Side-chain replacements in a nanobody against a Rhodobacterales thioredoxin-like protein

The target is a thioredoxin-like fold domain-containing protein from Rhodobacterales; the sequence used may be just one domain of it.

Target: MTRHIFPALMLWAMTAVATPALADPRLVMVEQPGCVYCARWDAEIAPIYPKTAEGRFAPLLRADLRADPPDGIIYDRPVSFTPTFVLIDDGHELARIEGYPGDNFFWSLLEQMLRDHTGFEPAPS

The site combines a helix near the C-terminus with a neighboring strand, loops and part of another helix. The binder is a nanobody (VHH), numbered sequentially along its chain rather than by an antibody scheme.

Starting binder: QVQLQESGGGLVQAGGSLTLSCAVSGLISSTMILGWFRQAPGKEREFVAAIFVSYGRTYYTDSVKGRFTISRDNAKNTVFLQMNSLKPEDTAVYYCAAVSRSRGISNDIEEMFEYWGQGTQVTVSS

Modelled complex:
């Protein structure tokens, strides 16, 4: 007399621990309708931003000044100036750039902010 | 408090060279941005050049690119503006200026700079 015993296998099939991926840094651009300097940033920077080392490291996320922060994002203090660029890591603000003083300054301000607050390394020229 | 003192202005012939210096004293931070502005008679003050203390990035207005060089002597807390191939339109009062990153930032480059020197006159004769 033989009994069929099914092997209780695959207890280790659940050993794939889903380690929560740390959120990549994001650059949140807080904007509003009629913002002249937001429009200048859109004309001068936005077309090239995703093609840069900075833009790949901290992809752009847009937010409205008058809306709540995007889901999962917490500013350290209210945003009251547009454009404002908030560096976010793991949903929390690391630093911000308040204003757009022109393309020459923006890239240097952004690089300084990224290097000061993250592991960002600028690409070799 | 940061204090800025320009020197090195003067009269120079077109095509000549001149070096401006700015002595920076007081509390100096690695996040500071140092710059030069100029104001010609009857015109608005305009940005000329800037240097970021922390990483040494430099920026120039288009009309001076290739002719002017901003630099800094870290040991002496001195900022320089080397002006080559000078033109009569470079005639202006030149101001040294500084920004600390601890302040809010404006959409106007000039408004970003919170500390100013008294200015030094540069006159380029033809």
């Amino acid at each position: 007399m033989t009994r069929h015993i099914f092997p209780a296998l695959m207890l280790w099939a659940m050993t794939a621990v889903a380690t929560p991926a740390l959120a990549d840094p994001r650059l949140v651009m807080v904007e509003q309708p009629g913002c002249v300097y937001c429009a200048r940033w859109d004309a001068e920077i936005a077309p090239i931003y995703p093609k840069t080392a900075e833009g790949r490291f901290a992809p752009l996320l847009r937010a409205d000044l008058r809306a709540d922060p995007p889901d999962g994002i917490i500013y350290d203090r209210p945003v009251s100036f547009t454009p404002t660029f908030v560096l976010i890591d793991d949903g929390h603000e690391l630093a911000r750039i308040e204003g757009y003083p022109g393309d020459n300054f923006f890239w240097s301000l952004l690089e300084q902010m990224l290097r000061d607050h993250t592991g960002f390394e600028p690409a070799p020229s | 408090q940061v204090q800025l003192q320009e020197s090195g202005g003067g009269l120079v012939q077109a095509g000549g060279s001149l070096t401006l210096s700015c002595a920076v004293s007081g509390l100096i931070s690695s996040t500071m941005i140092l710059g030069w502005f100029r104001q010609a008679p009857g015109k608005e003050r305009e940005f000329v050049a800037a240097i970021f203390v922390s990483y040494g990035r430099t920026y120039y207005t288009d009309s001076v690119k290739g002719r002017f060089t901003i630099s800094r002597d870290n040991a002496k807390n001195t900022v320089f503006l080397q002006m080559n191939s000078l033109k009569p339109e470079d005639t202006a009062v030149y101001y040294c200026a500084a920004v600390s990153r601890s302040r809010g930032i404006s959409n106007d480059i000039e408004e970003m700079f919170e500390y100013w020197g008294q200015g030094t006159q540069v006159t380029v004769s033809s």

Every structure and outcome here is computed, and none is measured. Each candidate carries replacements in the binder and is compared with the template, meaning the best design so far.

1. N107R replaces a CDR3 asparagine that rests against target Y37 and F81 and hydrogen-bonds to the target's Y100 backbone. The predicted interface is much less stable, and the template stays. No reliable pose emerges. A long, charged arginine probably cannot fit where a short amide meets the backbone.

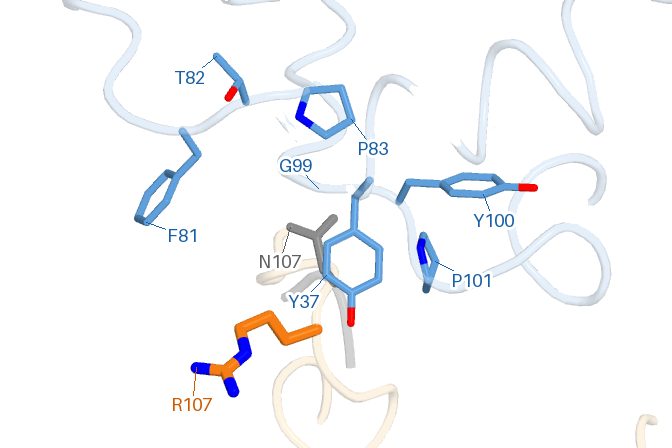
N107R near target Y37, F81 and Y100, with the old side chain gray, the new one orange and target residues blue. Throughout, dashed lines are the polar contacts of just the one model drawn; some don't hold up in repeat predictions, and the text doesn't count them.

2. F52R/S106Y changes a CDR2 phenylalanine lying on target F105, S108, L109 and Q112, plus a CDR3 serine that grazes target F81 and E98 through P101. The candidate is predicted to bind far more weakly and is dropped. Its placement is uncertain. Charge on a greasy patch or bulk at 106 could each be responsible.

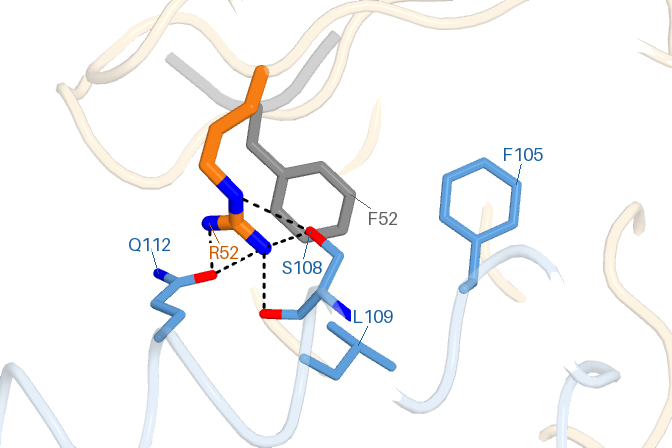
F52R with target F105, S108, L109 and Q112.

3. S106P changes that same lightly touching serine on its own. The model expects greatly diminished binding, so the template is unchanged. There is no dependable pose to inspect, but proline restricts the backbone and may distort CDR3 right beside the binder's N107.

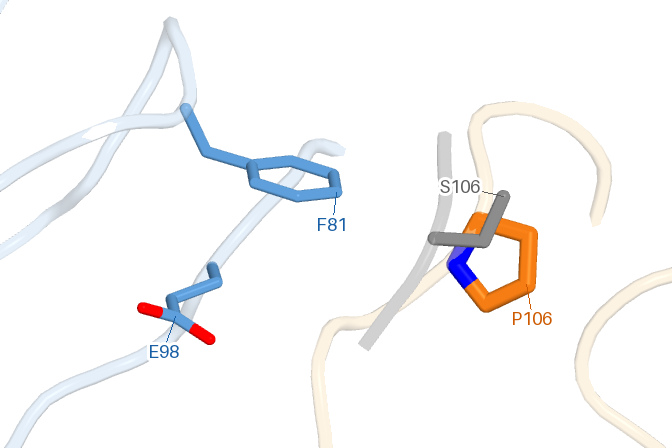
S106P with target F81 and E98.

4. Y55D/F113H replaces a CDR2 tyrosine that contacts target R115 and hydrogen-bonds to target D116, and a CDR3 phenylalanine touching target F105. The modelled complex weakens, and neither replacement is kept. The pose is unresolved. Aspartate could be repelled by the target's acidic helix residues, and histidine is a more polar partner for F105, but the two effects cannot be separated.

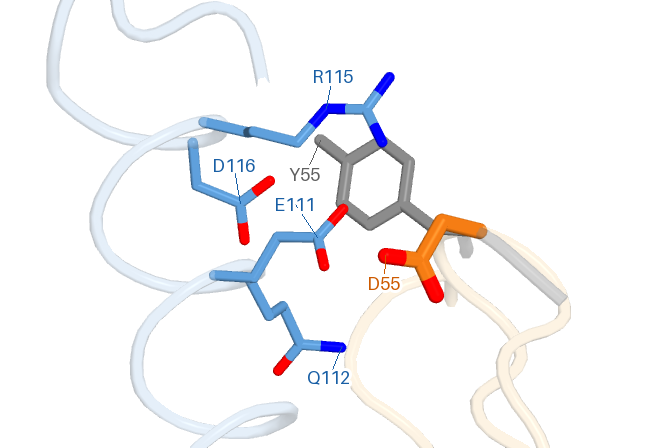
Y55D overlaid on the template's pose, with target E111, Q112, R115 and D116.

5. R57N replaces a CDR2 arginine that lies against target E111 and forms a salt bridge with it. Predicted affinity goes up, and this candidate becomes the template. The asparagine now sits against target S108. An exposed salt bridge often earns little once desolvation and side-chain ordering are paid for, so a compact polar group may suit this spot better.

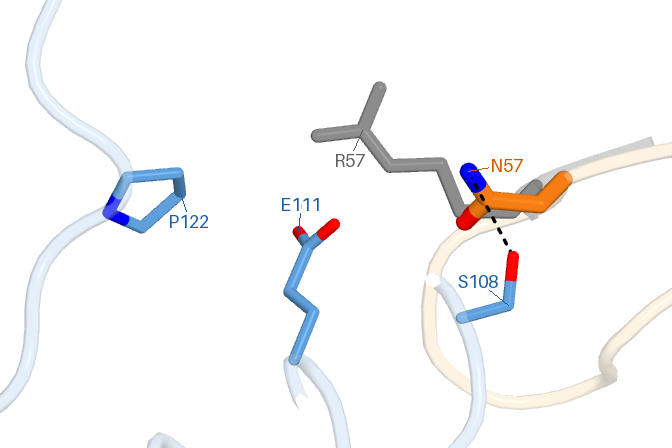
R57N with target S108 and E111.

6. Y59H changes a CDR2 tyrosine that touches target N104, F105 and S108, hydrogen-bonding to the N104 backbone and to S108. Predicted binding comes out much stronger than for the template, and H59 is carried forward alongside N57. Histidine keeps contact with N104 and F105 and the bond to S108, but loses the backbone bond. The contacts don't explain the gain; perhaps the smaller ring seats more comfortably against the helix.

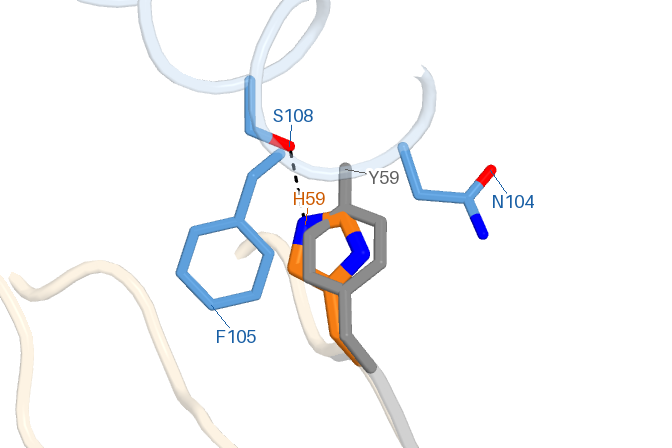
Y59H with target N104, F105 and S108.

7. Y55N replaces the tyrosine that, in this template, lies along target Q112 and R115 and bonds to D116. The computed interface is far less stable, so tyrosine stays. Asparagine bonds to target E111 instead, and binder F52 picks up target Q112, while binder N57 loses its S108 contact and a hydrogen bond to E111. Like aspartate earlier, asparagine probably lacks the reach and surface to cover this end of the helix.

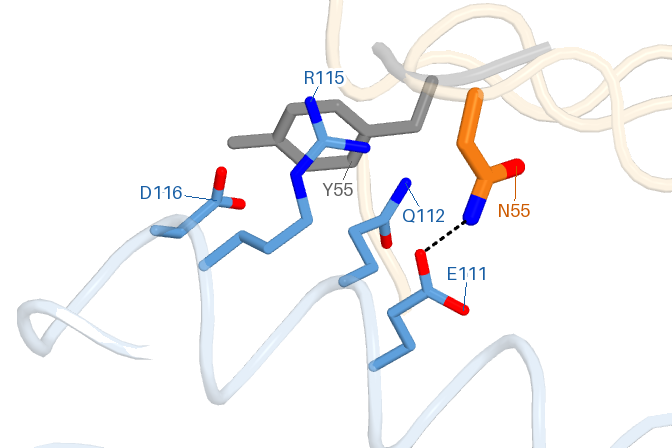
Y55N with target E111, Q112, R115 and D116.

8. F52Y/S102G adds a hydroxyl to the ring touching target F105, S108 and L109, and trims a CDR3 serine with no consistent target contact. The candidate is expected to bind much more weakly and is discarded. The model cannot place it with confidence. The hydroxyl may be poorly accommodated, or glycine may loosen the loop.

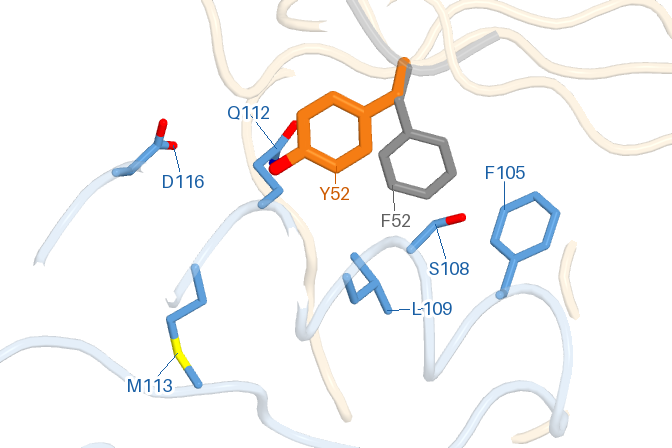
F52Y overlaid on the template's pose, with target F105, S108, L109 and Q112.

9. V53L/S54K changes two CDR2 residues: a valine with no lasting target contact and a serine that brushes target Q112. The model expects diminished binding, and the template stands. L53 still makes no regular contact, while K54 meets target D116 in a salt bridge. That new pair evidently fails to offset some other cost, which could come from either replacement.

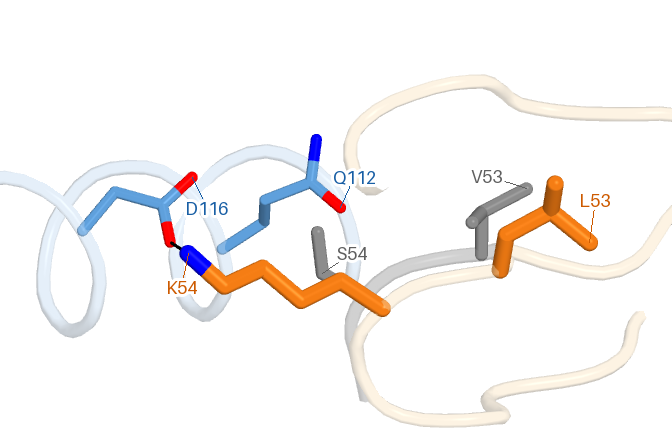
V53L/S54K with target Q112 and D116.

10. S102D puts an acid in place of the CDR3 serine that has no stable partner on the target. The predicted complex weakens, so serine is retained. Aspartate finds no partner either, although binder F52 gains target Q112 and binder R101 forms a salt bridge with target D116. These contacts don't account for the loss; a change in the loop's preferred shape is one possibility.

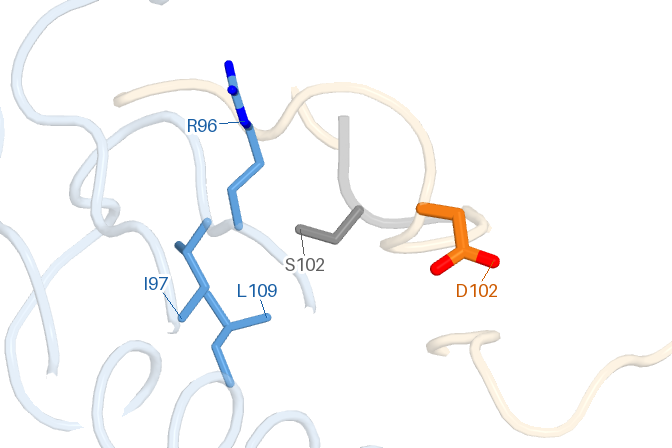
S102D with target R96, I97 and L109.

11. I33Y/S54R replaces a CDR1 isoleucine touching target F105 and the serine that skims target Q112. Computed affinity drops steeply, and the pair is rejected. No trustworthy pose results. Tyrosine may crowd the binder's cluster around F105, but arginine could contribute too, since the earlier candidate with a long cation at 54 also lost ground.

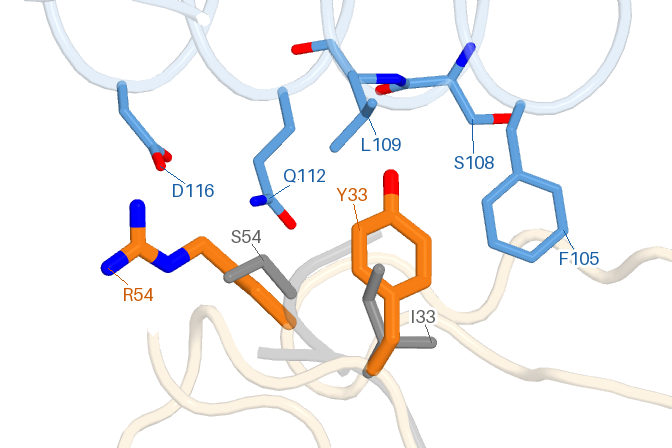
I33Y/S54R overlaid on the template's pose, with target F105, Q112 and D116.

12. H59M replaces the histidine that touches target N104 and F105 and hydrogen-bonds to S108. Modelled binding comes out weaker, so histidine stays. Methionine keeps the N104 and F105 contacts but loses the bond, while binder R101 gains target Q112 and a salt bridge to D116. Tyrosine also bonded to S108, so histidine's advantage probably lies in combining that bond with a compact ring.

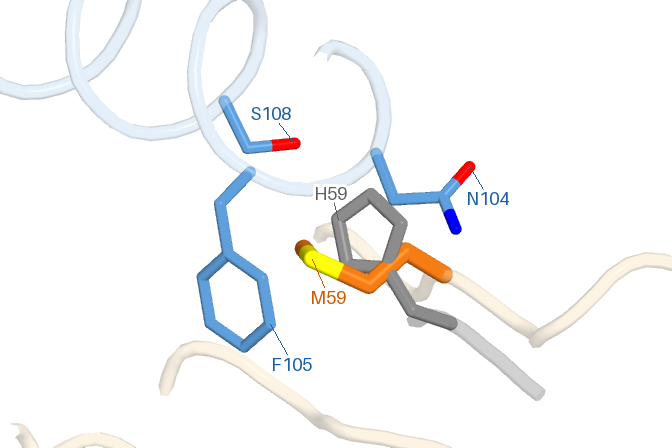
H59M with target N104, F105 and S108.

13. G104E gives a side chain to a CDR3 glycine that only just reaches target E98. The interface is predicted to be much less stable, and glycine remains. The glutamate makes no persistent target contact. Repulsion from E98 is a plausible cause, as is losing a backbone shape that glycine adopts easily.

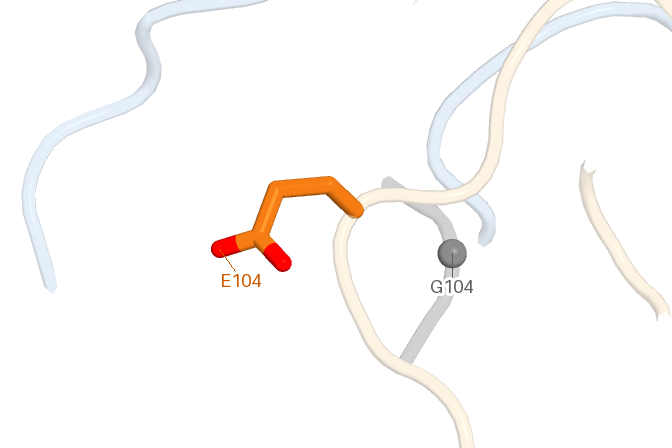
G104E, with the template overlaid on the candidate's pose and no target residue near enough to draw.

14. T31I/I105A changes a CDR1 threonine with no sustained target contact and a CDR3 isoleucine that, in this template, only grazes target F81 and E98. The candidate is predicted to bind tighter and becomes the template. I31 still has no regular contact, whereas A105 settles against F81 and E98. The smaller side chain may let the loop approach the target's strand, though neither replacement is tested alone.

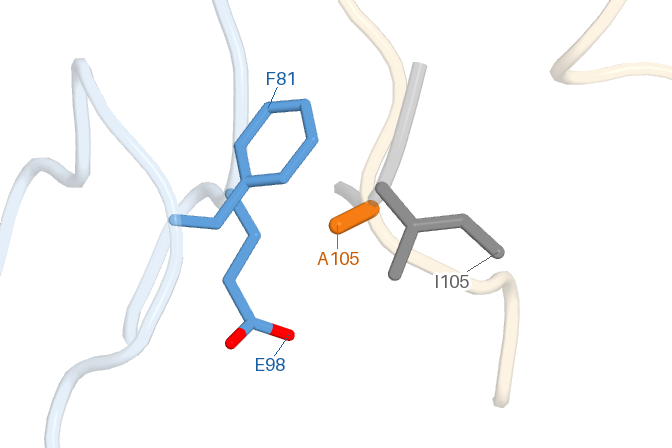
I105A with target F81 and E98.

15. S106P is tried on the new template, where the serine's backbone hydrogen-bonds to the backbone of target E98. The model expects sharply diminished binding, and serine is kept. Proline makes only glancing contact with target E98, Y100 and P101; the hydrogen bond is gone, and binder A105 loses E98 as well. Proline's rigid ring and missing amide hydrogen probably keep the loop from lying along the strand, consistent with its earlier result.

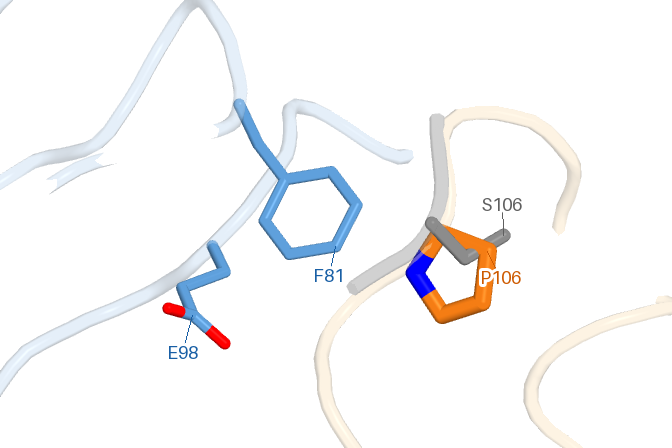
S106P in the later template, with target F81 and E98.

The best design overall is candidate 14, carrying T31I/R57N/Y59H/I105A. Its predicted binding is far better than the starting binder's, and its interface is modelled with confidence.

Final binder: QVQLQESGGGLVQAGGSLTLSCAVSGLISSIMILGWFRQAPGKEREFVAAIFVSYGNTHYTDSVKGRFTISRDNAKNTVFLQMNSLKPEDTAVYYCAAVSRSRGASNDIEEMFEYWGQGTQVTVSS

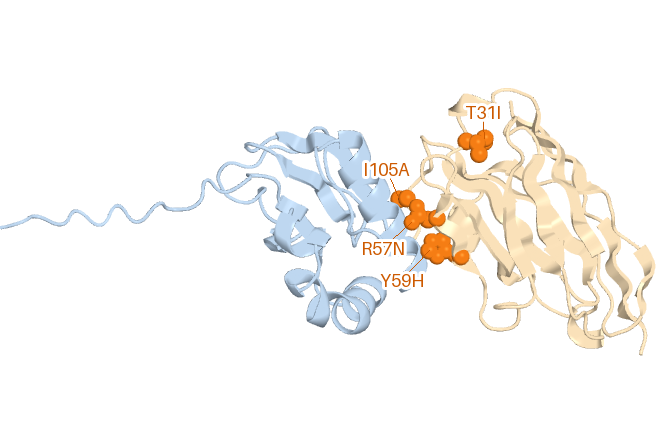
The final complex, with the target pale blue, the binder pale orange and side chains that differ from the start as orange spheres.

The predictions favor a hydrophobic cradle around target F105, built from binder I33, F47, A50, F52, I109, M112 and F113. Candidates with bulkier or more polar residues at 33, 52 or 113 all fare worse, though each also carries a second replacement.

Along the target's helix, they favor a compact hydrogen-bonding ring at binder 59 for S108, a short amide at 57 for S108 and E111, and tyrosine at 55 to span Q112, R115 and D116. At the target's strand and loops, they favor a close-lying CDR3: glycine at 104, probably a small residue at 105, a backbone at 106 free to bond with E98, and asparagine at 107 for the Y100 backbone.

The things to avoid, by these predictions, are proline at binder 106, arginine at 107, acids at 102 or 104, and short polar residues at 55. Salt bridges are a poor guide here: every candidate that gains one to target D116 is predicted to bind more weakly, while the one that gives up the bridge to E111 improves.